Antibody Fv design against a CENP-V/GFA domain-containing protein

An aspartate, in a loop just beyond a strand, offers both its charge and its backbone at this site on the CENP-V/GFA domain-containing protein of Hortaea werneckii. All structures and binding outcomes here were computed predictions; nothing was measured experimentally.

Target sequence: MDLKMHATCHCSAITITAKPPTRRMLECQCSVCYRYGAIWAYYPLDEIAIAKKDGIDTRTYAWSKKNIEFHACGNCHCLMYWYPTDPERIKKMAINARMVVEREDLEGVEIFKEGK

Starting Fv: VH: QVQLPESGPRLVKPSETLSLTCSVSGESISRKSVSWTWIRQHPGKGLEWIGNIDSSGKTDYSPSLKTRLTISIDTSKNQFYLRLNSATAADTAVYYCARMGGIKIINGKDGSTIDVWGQGTTVTVSS VL: DIVMTQSPLSLPVTPGEPASISCRSSQSLLQGNGINYLDWYLQKPGQSPQLLIYLAFTRASGVPDRFSGSGSGTYFTLKISRVEAEDVGVYYCMQTLQSPRTFGQGTKVEIK

The predicted pose of the binder on its target:
């Protein structure tokens, strides 16, 4: 019931289901995130579901210390989320809020800029 | 582009076997992540799921039809088939073959959806 | 078997108006992962059915934004924000949680 927020890539082959964010979201200004234009909503790994249609997967990119991978739809290239390379050490991920279908699910949630 | 034309006799006599063929084009019927299904629609009525078969030959049948129903697959011909024994007037319907596409779900039970439908073929069971 | 019940069964509309179709299941289609295992199909006059929405809310490829799905558990809604003439036909919900797959009775949408 409370997992009413949906994020999809443009072609709808990859869908994420989660609760609307209760904490502020991050518009990270590091060199890769600035280029992506991403807005990150953070979640524990076990509080989201990811659905992928047959024949479609994400393409990944990792840089620097490679603690996380950025995941884009393999068909339409929309940046969907980042996920830890070692989920035993890092227990959180982030959904790209630009992919949220119903923008009202984000109403009242502050966006915070950080980094350079 | 995947297409699923149905073929077979349009008229079947009561007590005989209703037999239909679905010819899959545009992809291999052996694809593991999908399954192949038959659905029918009685005159002026809604849709009824009949049953399902995957590329390994594993079937799942509607309980109401199970005792009369055989769904089979021939991967060399890229076809799957419907046989419904002991036909009655109640089996008169439009029959569709369809693809049940898989949905991989992380943190959950995998899903499926009917994402490609055939054109449909009308079968009449009458004396 | 999970019984799917649609309402209304007949829905006359004027183009440009919104339309709403409900679907009720005899058992919850919601799983612990937050996914609802329900699909919507449209059968236009003289055509085979086509997928509109899967997993309750996700539009199939090529389906216009005016179609949306919502709901959870045992009650689901398909909405058309502004009906167009090409939207006429019979709409079906189908549960995909368990065998046998079962459809609602259909909702016939037609121009007044």
């Amino acid at each position: 019931m409370d997992l009413k927020m949906h994020a999809t890539c443009h072609c709808s082959a990859i869908t994420i289901t989660a609760k609307p964010p209760t904490r502020r979201m991050l518009e990270c200004q590091c060199s890769v995130c600035y280029r992506y234009g991403a807005i990150w909503a953070y979640y524990p790994l076990d509080e989201i579901a990811i659905a992928k249609k047959d024949g479609i997967d994400t393409r990944t990119y990792a840089w620097s210390k490679k603690n996380i991978e950025f995941h884009a739809c393999g068909n339409c290239h929309c940046l969907m989320y980042w996920y830890p390379t070692d989920p035993e050490r890092i227990k959180k991920m982030a959904i790209n809020a630009r992919m949220v279908v119903e923008r009202e699910d984000l109403e009242g949630v502050e966006i915070f800029k950080e980094g350079k | 582009q995947v297409q699923l034309p149905e073929s077979g006799p349009r008229l079947v006599k009561p007590s005989e076997t209703l037999s239909l063929t679905c010819s899959v084009s545009g992809e291999s019927i052996s694809r593991k992540s999908v399954s192949w299904t038959w659905i029918r629609q009685h005159p002026g009525k809604g849709l009824e799921w009949i049953g399902n078969i995957d590329s390994s030959g594993k079937t799942d049948y509607s309980p109401s039809l199970k005792t009369r129903l055989t769904i089979s697959i021939d991967t060399s011909k890229n076809q799957f088939y419907l046989r419904l024994n002991s036909a009655t007037a109640a089996d008169t319907a439009v029959y569709y073959c369809a693809r049940m596409g898989g949905i991989k779900i992380i943190n959950g039970k995998d899903g499926s959806t009917i994402d490609v439908w055939g054109q449909g073929t009308t079968v009449t069971v009458s004396s | 078997d999970i019984v799917m019940t649609q309402s209304p069964l007949s829905l006359p509309v004027t183009p440009g108006e919104p339309a709403s179709i409900s679907c009720r299941s005899s058992q919850s289609l919601l799983q612990g992962n937050g996914i609802n295992y329900l699909d919507w199909y449209l059968q236009k006059p003289g055509q085979s059915p086509q997928l509109l929405i899967y997993l309750a809310f996700t539009r199939a490829s090529g389906v216009p934004d005016r179609f949306s799905g919502s709901g959870s558990g045992t009650y689901f809604t398909l909405k058309i924000s502004r009906v167009e003439a090409e939207d006429v036909g019979v709409y079906y919900c189908m549960q995909t949680l368990q065998s046998p797959r079962t459809f609602g009775q259909g909702t016939k949408v037609e121009i007044k």

Numbering runs sequentially along each chain. That aspartate, target Asp54, met heavy-chain Arg31, Ser33 and Gly102 in the starting model. CDR-H3 ran alongside the preceding target strand, pairing with the backbone of Ile50 and Lys52, while light-chain Phe57 lay against target His6 and Thr15.

Design 1. Light-chain F57Y added a hydroxyl to the CDR-L2 ring resting on target His6 and Thr15. Predicted binding was weaker. The complex could not be modelled confidently, but the site may lack room for a polar tip on that ring.

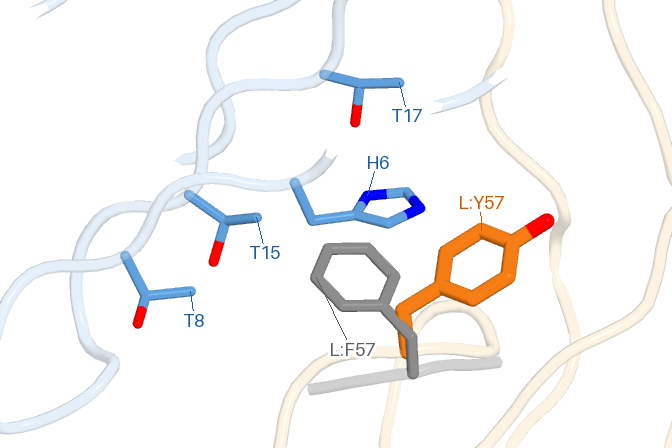
Light-chain F57Y, with the old side chain gray, the new one orange, and target His6, Thr8, Thr15 and Thr17 blue. Here and below, any dashes link polar atoms that lie close in one sampled model; a bond that most other predictions lack is treated as absent in the text.

Design 2. Heavy-chain I103T replaced a CDR-H3 isoleucine that leaned on target Ala51. This was inferior to the start by the score. No reliable arrangement emerged; smaller, polar threonine probably covered the alanine's methyl less well.

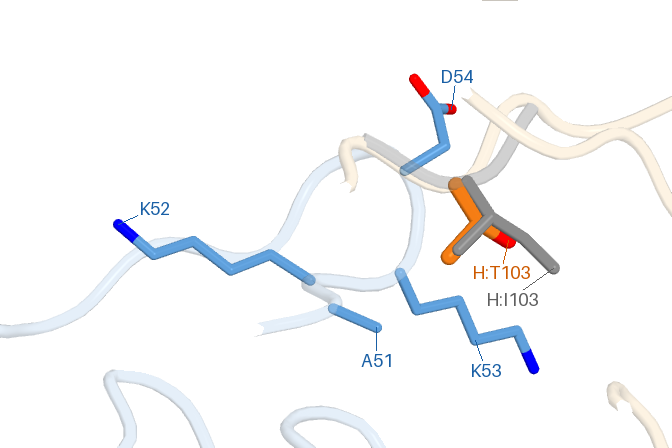
Heavy-chain I103T beside target Ala51, Lys52, Lys53 and Asp54.

Design 3. Light-chain N33D put a charge on a CDR-L1 residue that only grazed target Leu3 and Ala49. Predicted affinity decreased. The Fv's placement became uncertain, perhaps because a carboxylate is costly beside nonpolar side chains.

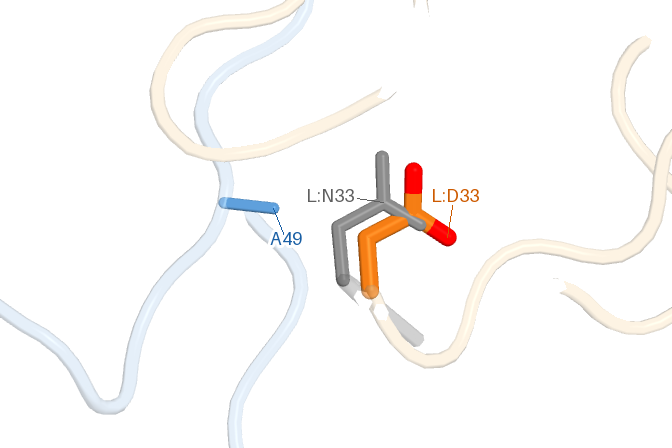
Light-chain N33D near target Ala49.

Design 4. Light-chain T58A trimmed a CDR-L2 threonine that brushed target Ser12 and Thr15. Predicted binding was far stronger, making this the best design so far. Alanine still skimmed Thr15, and heavy-chain Asp115 gained a salt bridge to target Lys53. The Fv may have settled differently, though the local contacts hardly explain so large a gain.

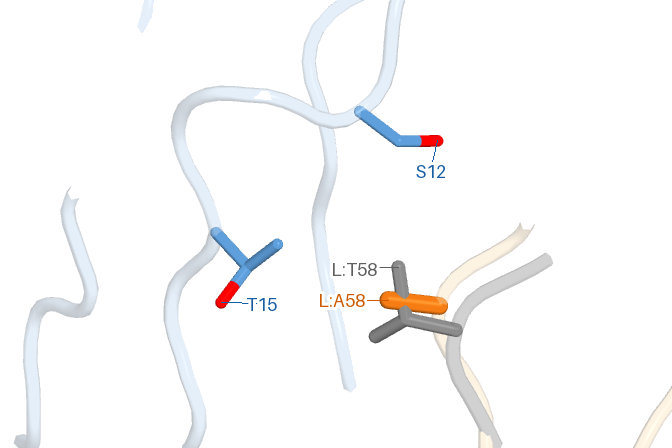
Light-chain T58A with target Ser12 and Thr15.

Design 5. With T58A carried forward, light-chain F57N swapped an amide for the ring, which now covered target His6, Thr8 and Thr15. The replacement was predicted to be severely damaging. It yielded no dependable model, plausibly because asparagine could not span that patch.

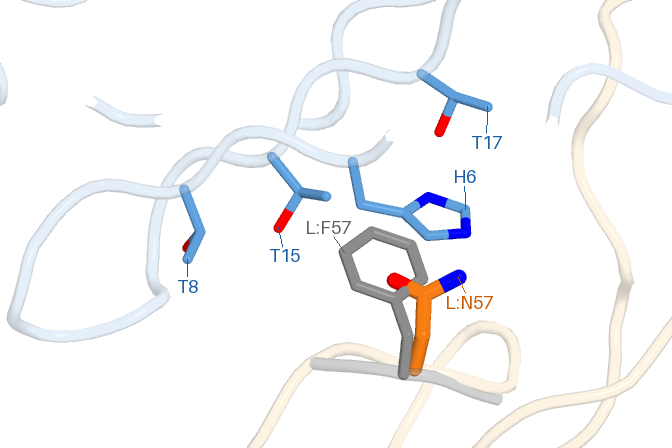
Light-chain F57N facing target His6, Thr8, Thr15 and Thr17.

Design 6. Light-chain F57T exchanged the same ring, on target His6, Thr8 and Thr15, for a short branched side chain. Predicted affinity decreased sharply against design 4. Again the binding geometry was unresolved. Together, the replacements here suggested a need for a broad, wholly nonpolar side chain.

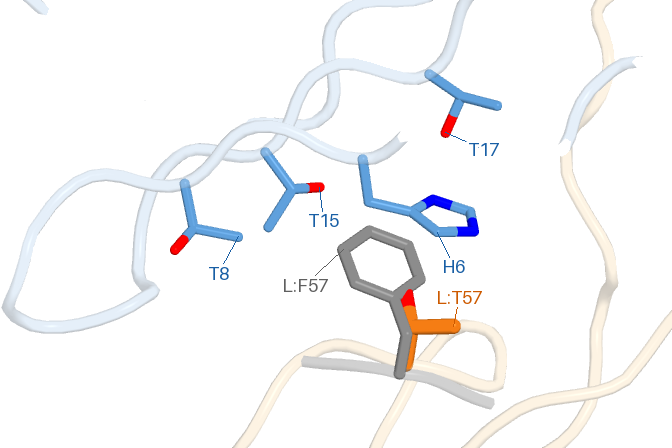
Light-chain F57T facing target His6, Thr8, Thr15 and Thr17.

Design 7. Heavy-chain R31N replaced the CDR-H1 arginine that formed a salt bridge with target Asp54. By the score, it was inferior to the best design so far. Asparagine found no lasting contact, and heavy-chain Asp115 now lay near Asp54, so an attraction had probably given way to repulsion.

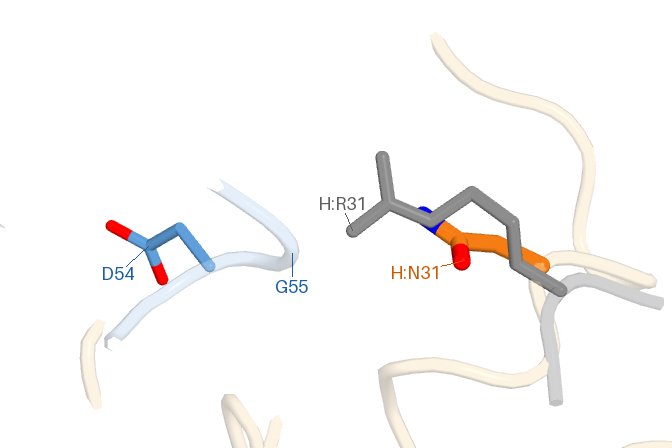
Heavy-chain R31N near target Asp54 and Gly55.

Design 8. Heavy-chain I106L altered a CDR-H3 residue that held target Ile50 through both packing and a backbone hydrogen bond. It was predicted to be tolerated, without clear gain, and was not kept. Leucine preserved both contacts and also reached target Tyr83, which apparently added little.

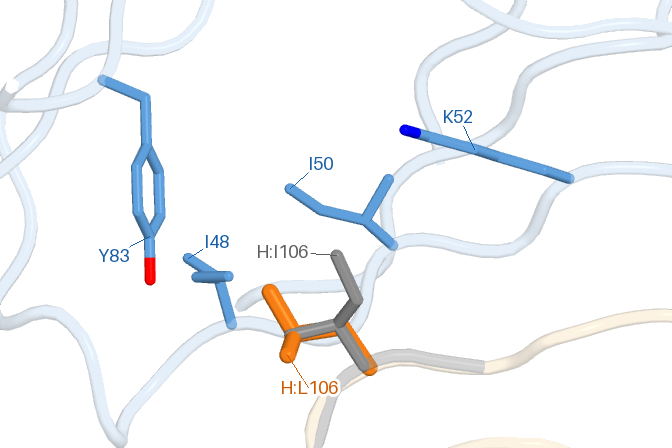
Heavy-chain I106L among target Ile48, Ile50, Lys52 and Tyr83.

Design 9. Light-chain G34Y placed a large ring where a CDR-L1 glycine had scarcely met target Lys4 and Thr17. Predicted affinity increased, and the replacement was carried forward. Tyrosine lay against target Lys4, Thr17, Ala18, Glu47, Ile48 and Ala49 and hydrogen-bonded to the Glu47 backbone, probably filling unused space. Elsewhere, heavy-chain Ile103 reached target Lys53, and light-chain Asn33 gained a backbone hydrogen bond to target Lys4.

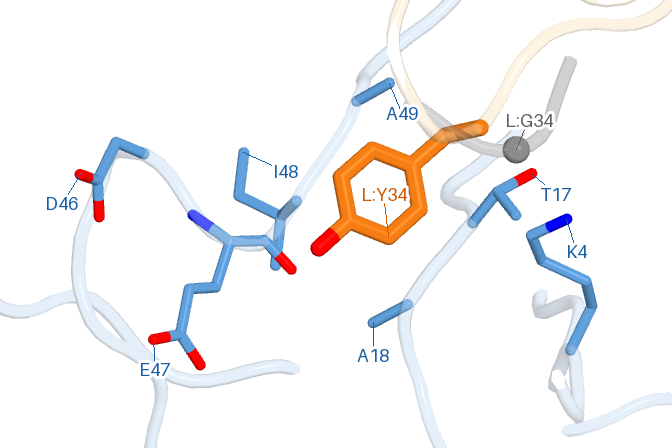
Light-chain G34Y with target Lys4, Thr17, Ala18 and Asp46 through Ala49.

Design 10. Heavy-chain I106L was applied to design 9, where isoleucine still paired with and rested on target Ile50. Predicted binding was essentially unchanged, so isoleucine stayed. Leucine again added target Tyr83, but the preserved backbone bond likely mattered more.

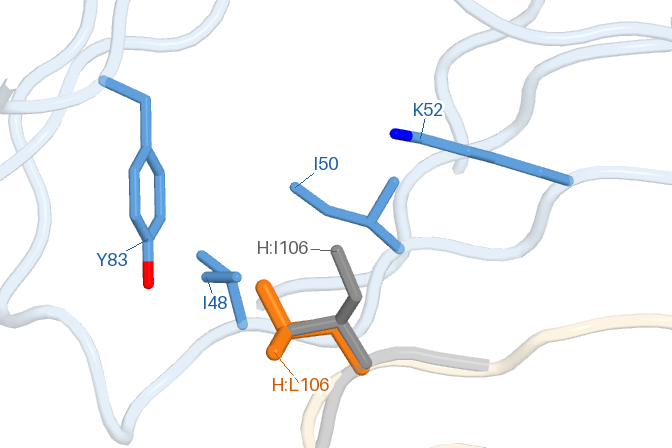
Heavy-chain I106L beside target Ile48, Ile50, Lys52 and Tyr83.

Design 11. Heavy-chain I106P put proline at that position opposite target Ile50. It was far inferior to design 9 by the score. No trustworthy complex was obtained. Proline lacks an amide hydrogen and restricts the backbone, so it probably disrupted the strand pairing that leucine had preserved.

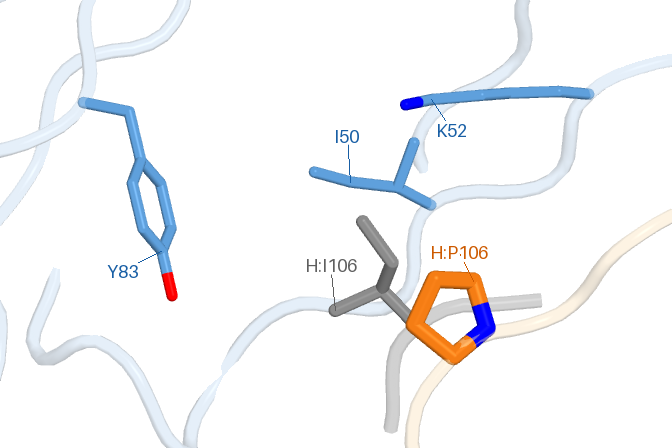
Heavy-chain I106P near target Ile50, Lys52 and Tyr83.

Design 12. Light-chain N36D, Y54R and R59T came together. Asn36 in CDR-L1 had no stable partner; framework Tyr54 bonded to the target Ser12 backbone and touched target Lys53; Arg59 in CDR-L2 made a backbone hydrogen bond to Ser12. Predicted binding was stronger, and this became the best design so far. Light-chain Asp36 formed a salt bridge with target Lys4, Arg54 kept the tyrosine's contacts, and Thr59 only grazed target Cys11 and Ser12. Lys4 gained hydrogen bonds with light-chain Tyr34 and Ser72 while losing that with Asn33, and Lys53 lost heavy-chain Ile103 and Asp115. Better pairing around Lys4 may explain the gain, but no replacement was tested alone.

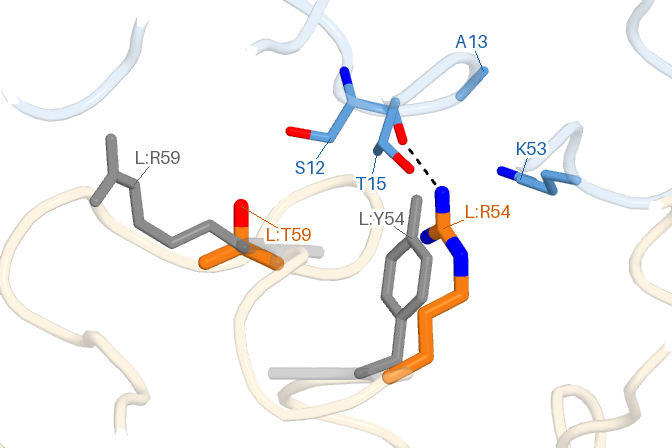
Light-chain Y54R and R59T with target Ser12, Ala13, Thr15 and Lys53.

Design 13. Heavy-chain I106L and T113D were combined with the light-chain reversion R54Y. The isoleucine had held target Ile50, the CDR-H3 threonine had no consistent contact, and the arginine had met target Ser12 and Lys53. The result was about level with design 12 by the score, and none was kept. Leucine added target Tyr83, tyrosine retained the arginine's contacts, and heavy-chain Asp113 and Asp115 both formed salt bridges with Lys53, with Asp115 no longer close to target Asp54. These favorable-looking contacts do not explain the flat result.

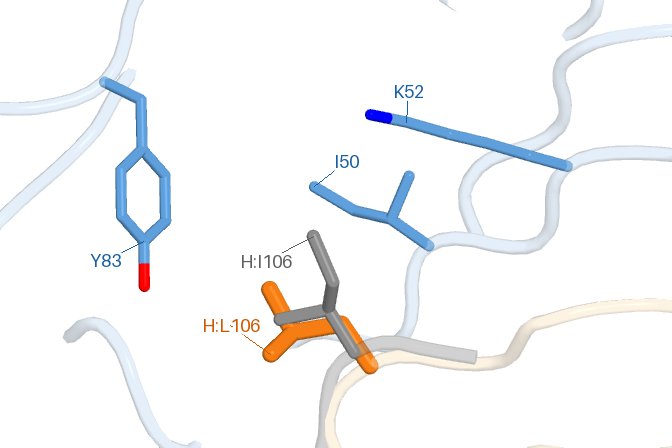
Heavy-chain I106L with target Ile50, Lys52 and Tyr83.

Design 14. Heavy-chain I106L alone was made in design 12, again opposite target Ile50. Predicted affinity hardly moved, and isoleucine remained. Leucine kept the Ile50 contacts and touched target Tyr83, while heavy-chain Ile103 came off target Ala51. The two isomers seemed interchangeable here.

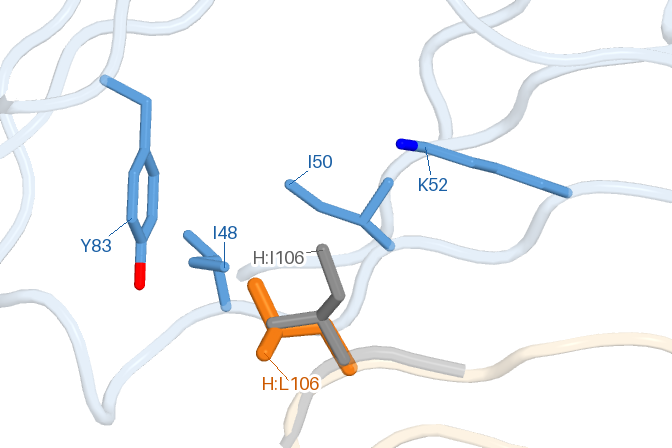
Heavy-chain I106L alongside target Ile48, Ile50, Lys52 and Tyr83.

Design 15. Light-chain Y34V replaced the tyrosine that covered target Thr17, Ala18 and Glu47 through Ala49 and hydrogen-bonded to Lys4 and Glu47. Against design 12, it was predicted to be damaging. Valine kept only the backbone bond to Lys4 and the packing against Thr17 and Ala49, and light-chain Ser72 lost its bond to Lys4. Like glycine, valine was probably too short to fill this space.

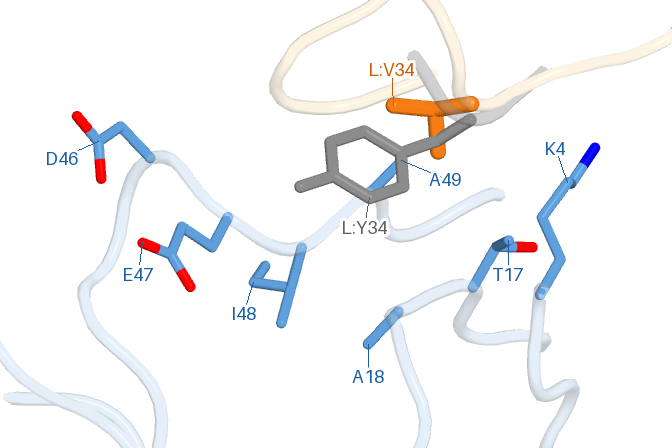
Light-chain Y34V with target Lys4, Thr17, Ala18 and Asp46 through Ala49.

Design 12 was the best overall, carrying light-chain G34Y, N36D, Y54R, T58A and R59T. Its interface was modelled confidently, and its predicted binding was far stronger than at the start.

Final Fv: VH: QVQLPESGPRLVKPSETLSLTCSVSGESISRKSVSWTWIRQHPGKGLEWIGNIDSSGKTDYSPSLKTRLTISIDTSKNQFYLRLNSATAADTAVYYCARMGGIKIINGKDGSTIDVWGQGTTVTVSS VL: DIVMTQSPLSLPVTPGEPASISCRSSQSLLQGNYIDYLDWYLQKPGQSPQLLIRLAFATASGVPDRFSGSGSGTYFTLKISRVEAEDVGVYYCMQTLQSPRTFGQGTKVEIK

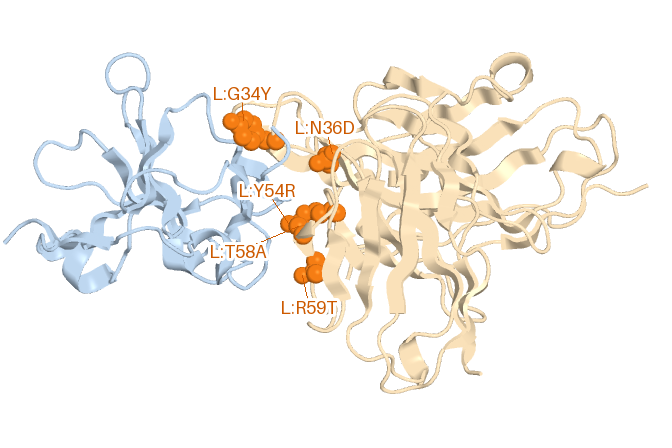
The final complex, with the target pale blue, the binder pale orange and side chains changed from the start as orange spheres.

The predictions favor a CDR-H3 whose backbone pairs with target Ile50, Lys52 and Asp54, with isoleucine at heavy-chain 103 and isoleucine or leucine at 106, supported by heavy-chain Arg31 opposite Asp54. On the light-chain side, they favor phenylalanine at 57 over target His6, Thr8 and Thr15, a small alanine at 58, and tyrosine at 34 reaching the target Glu47 backbone. An acid at light-chain 36 facing target Lys4 may help, though it was never isolated. They disfavor proline in the paired strand, polar replacements at heavy-chain 103 or light-chain 57, an acid at light-chain 33, a short residue at light-chain 34, and removing the positive charge beside target Asp54.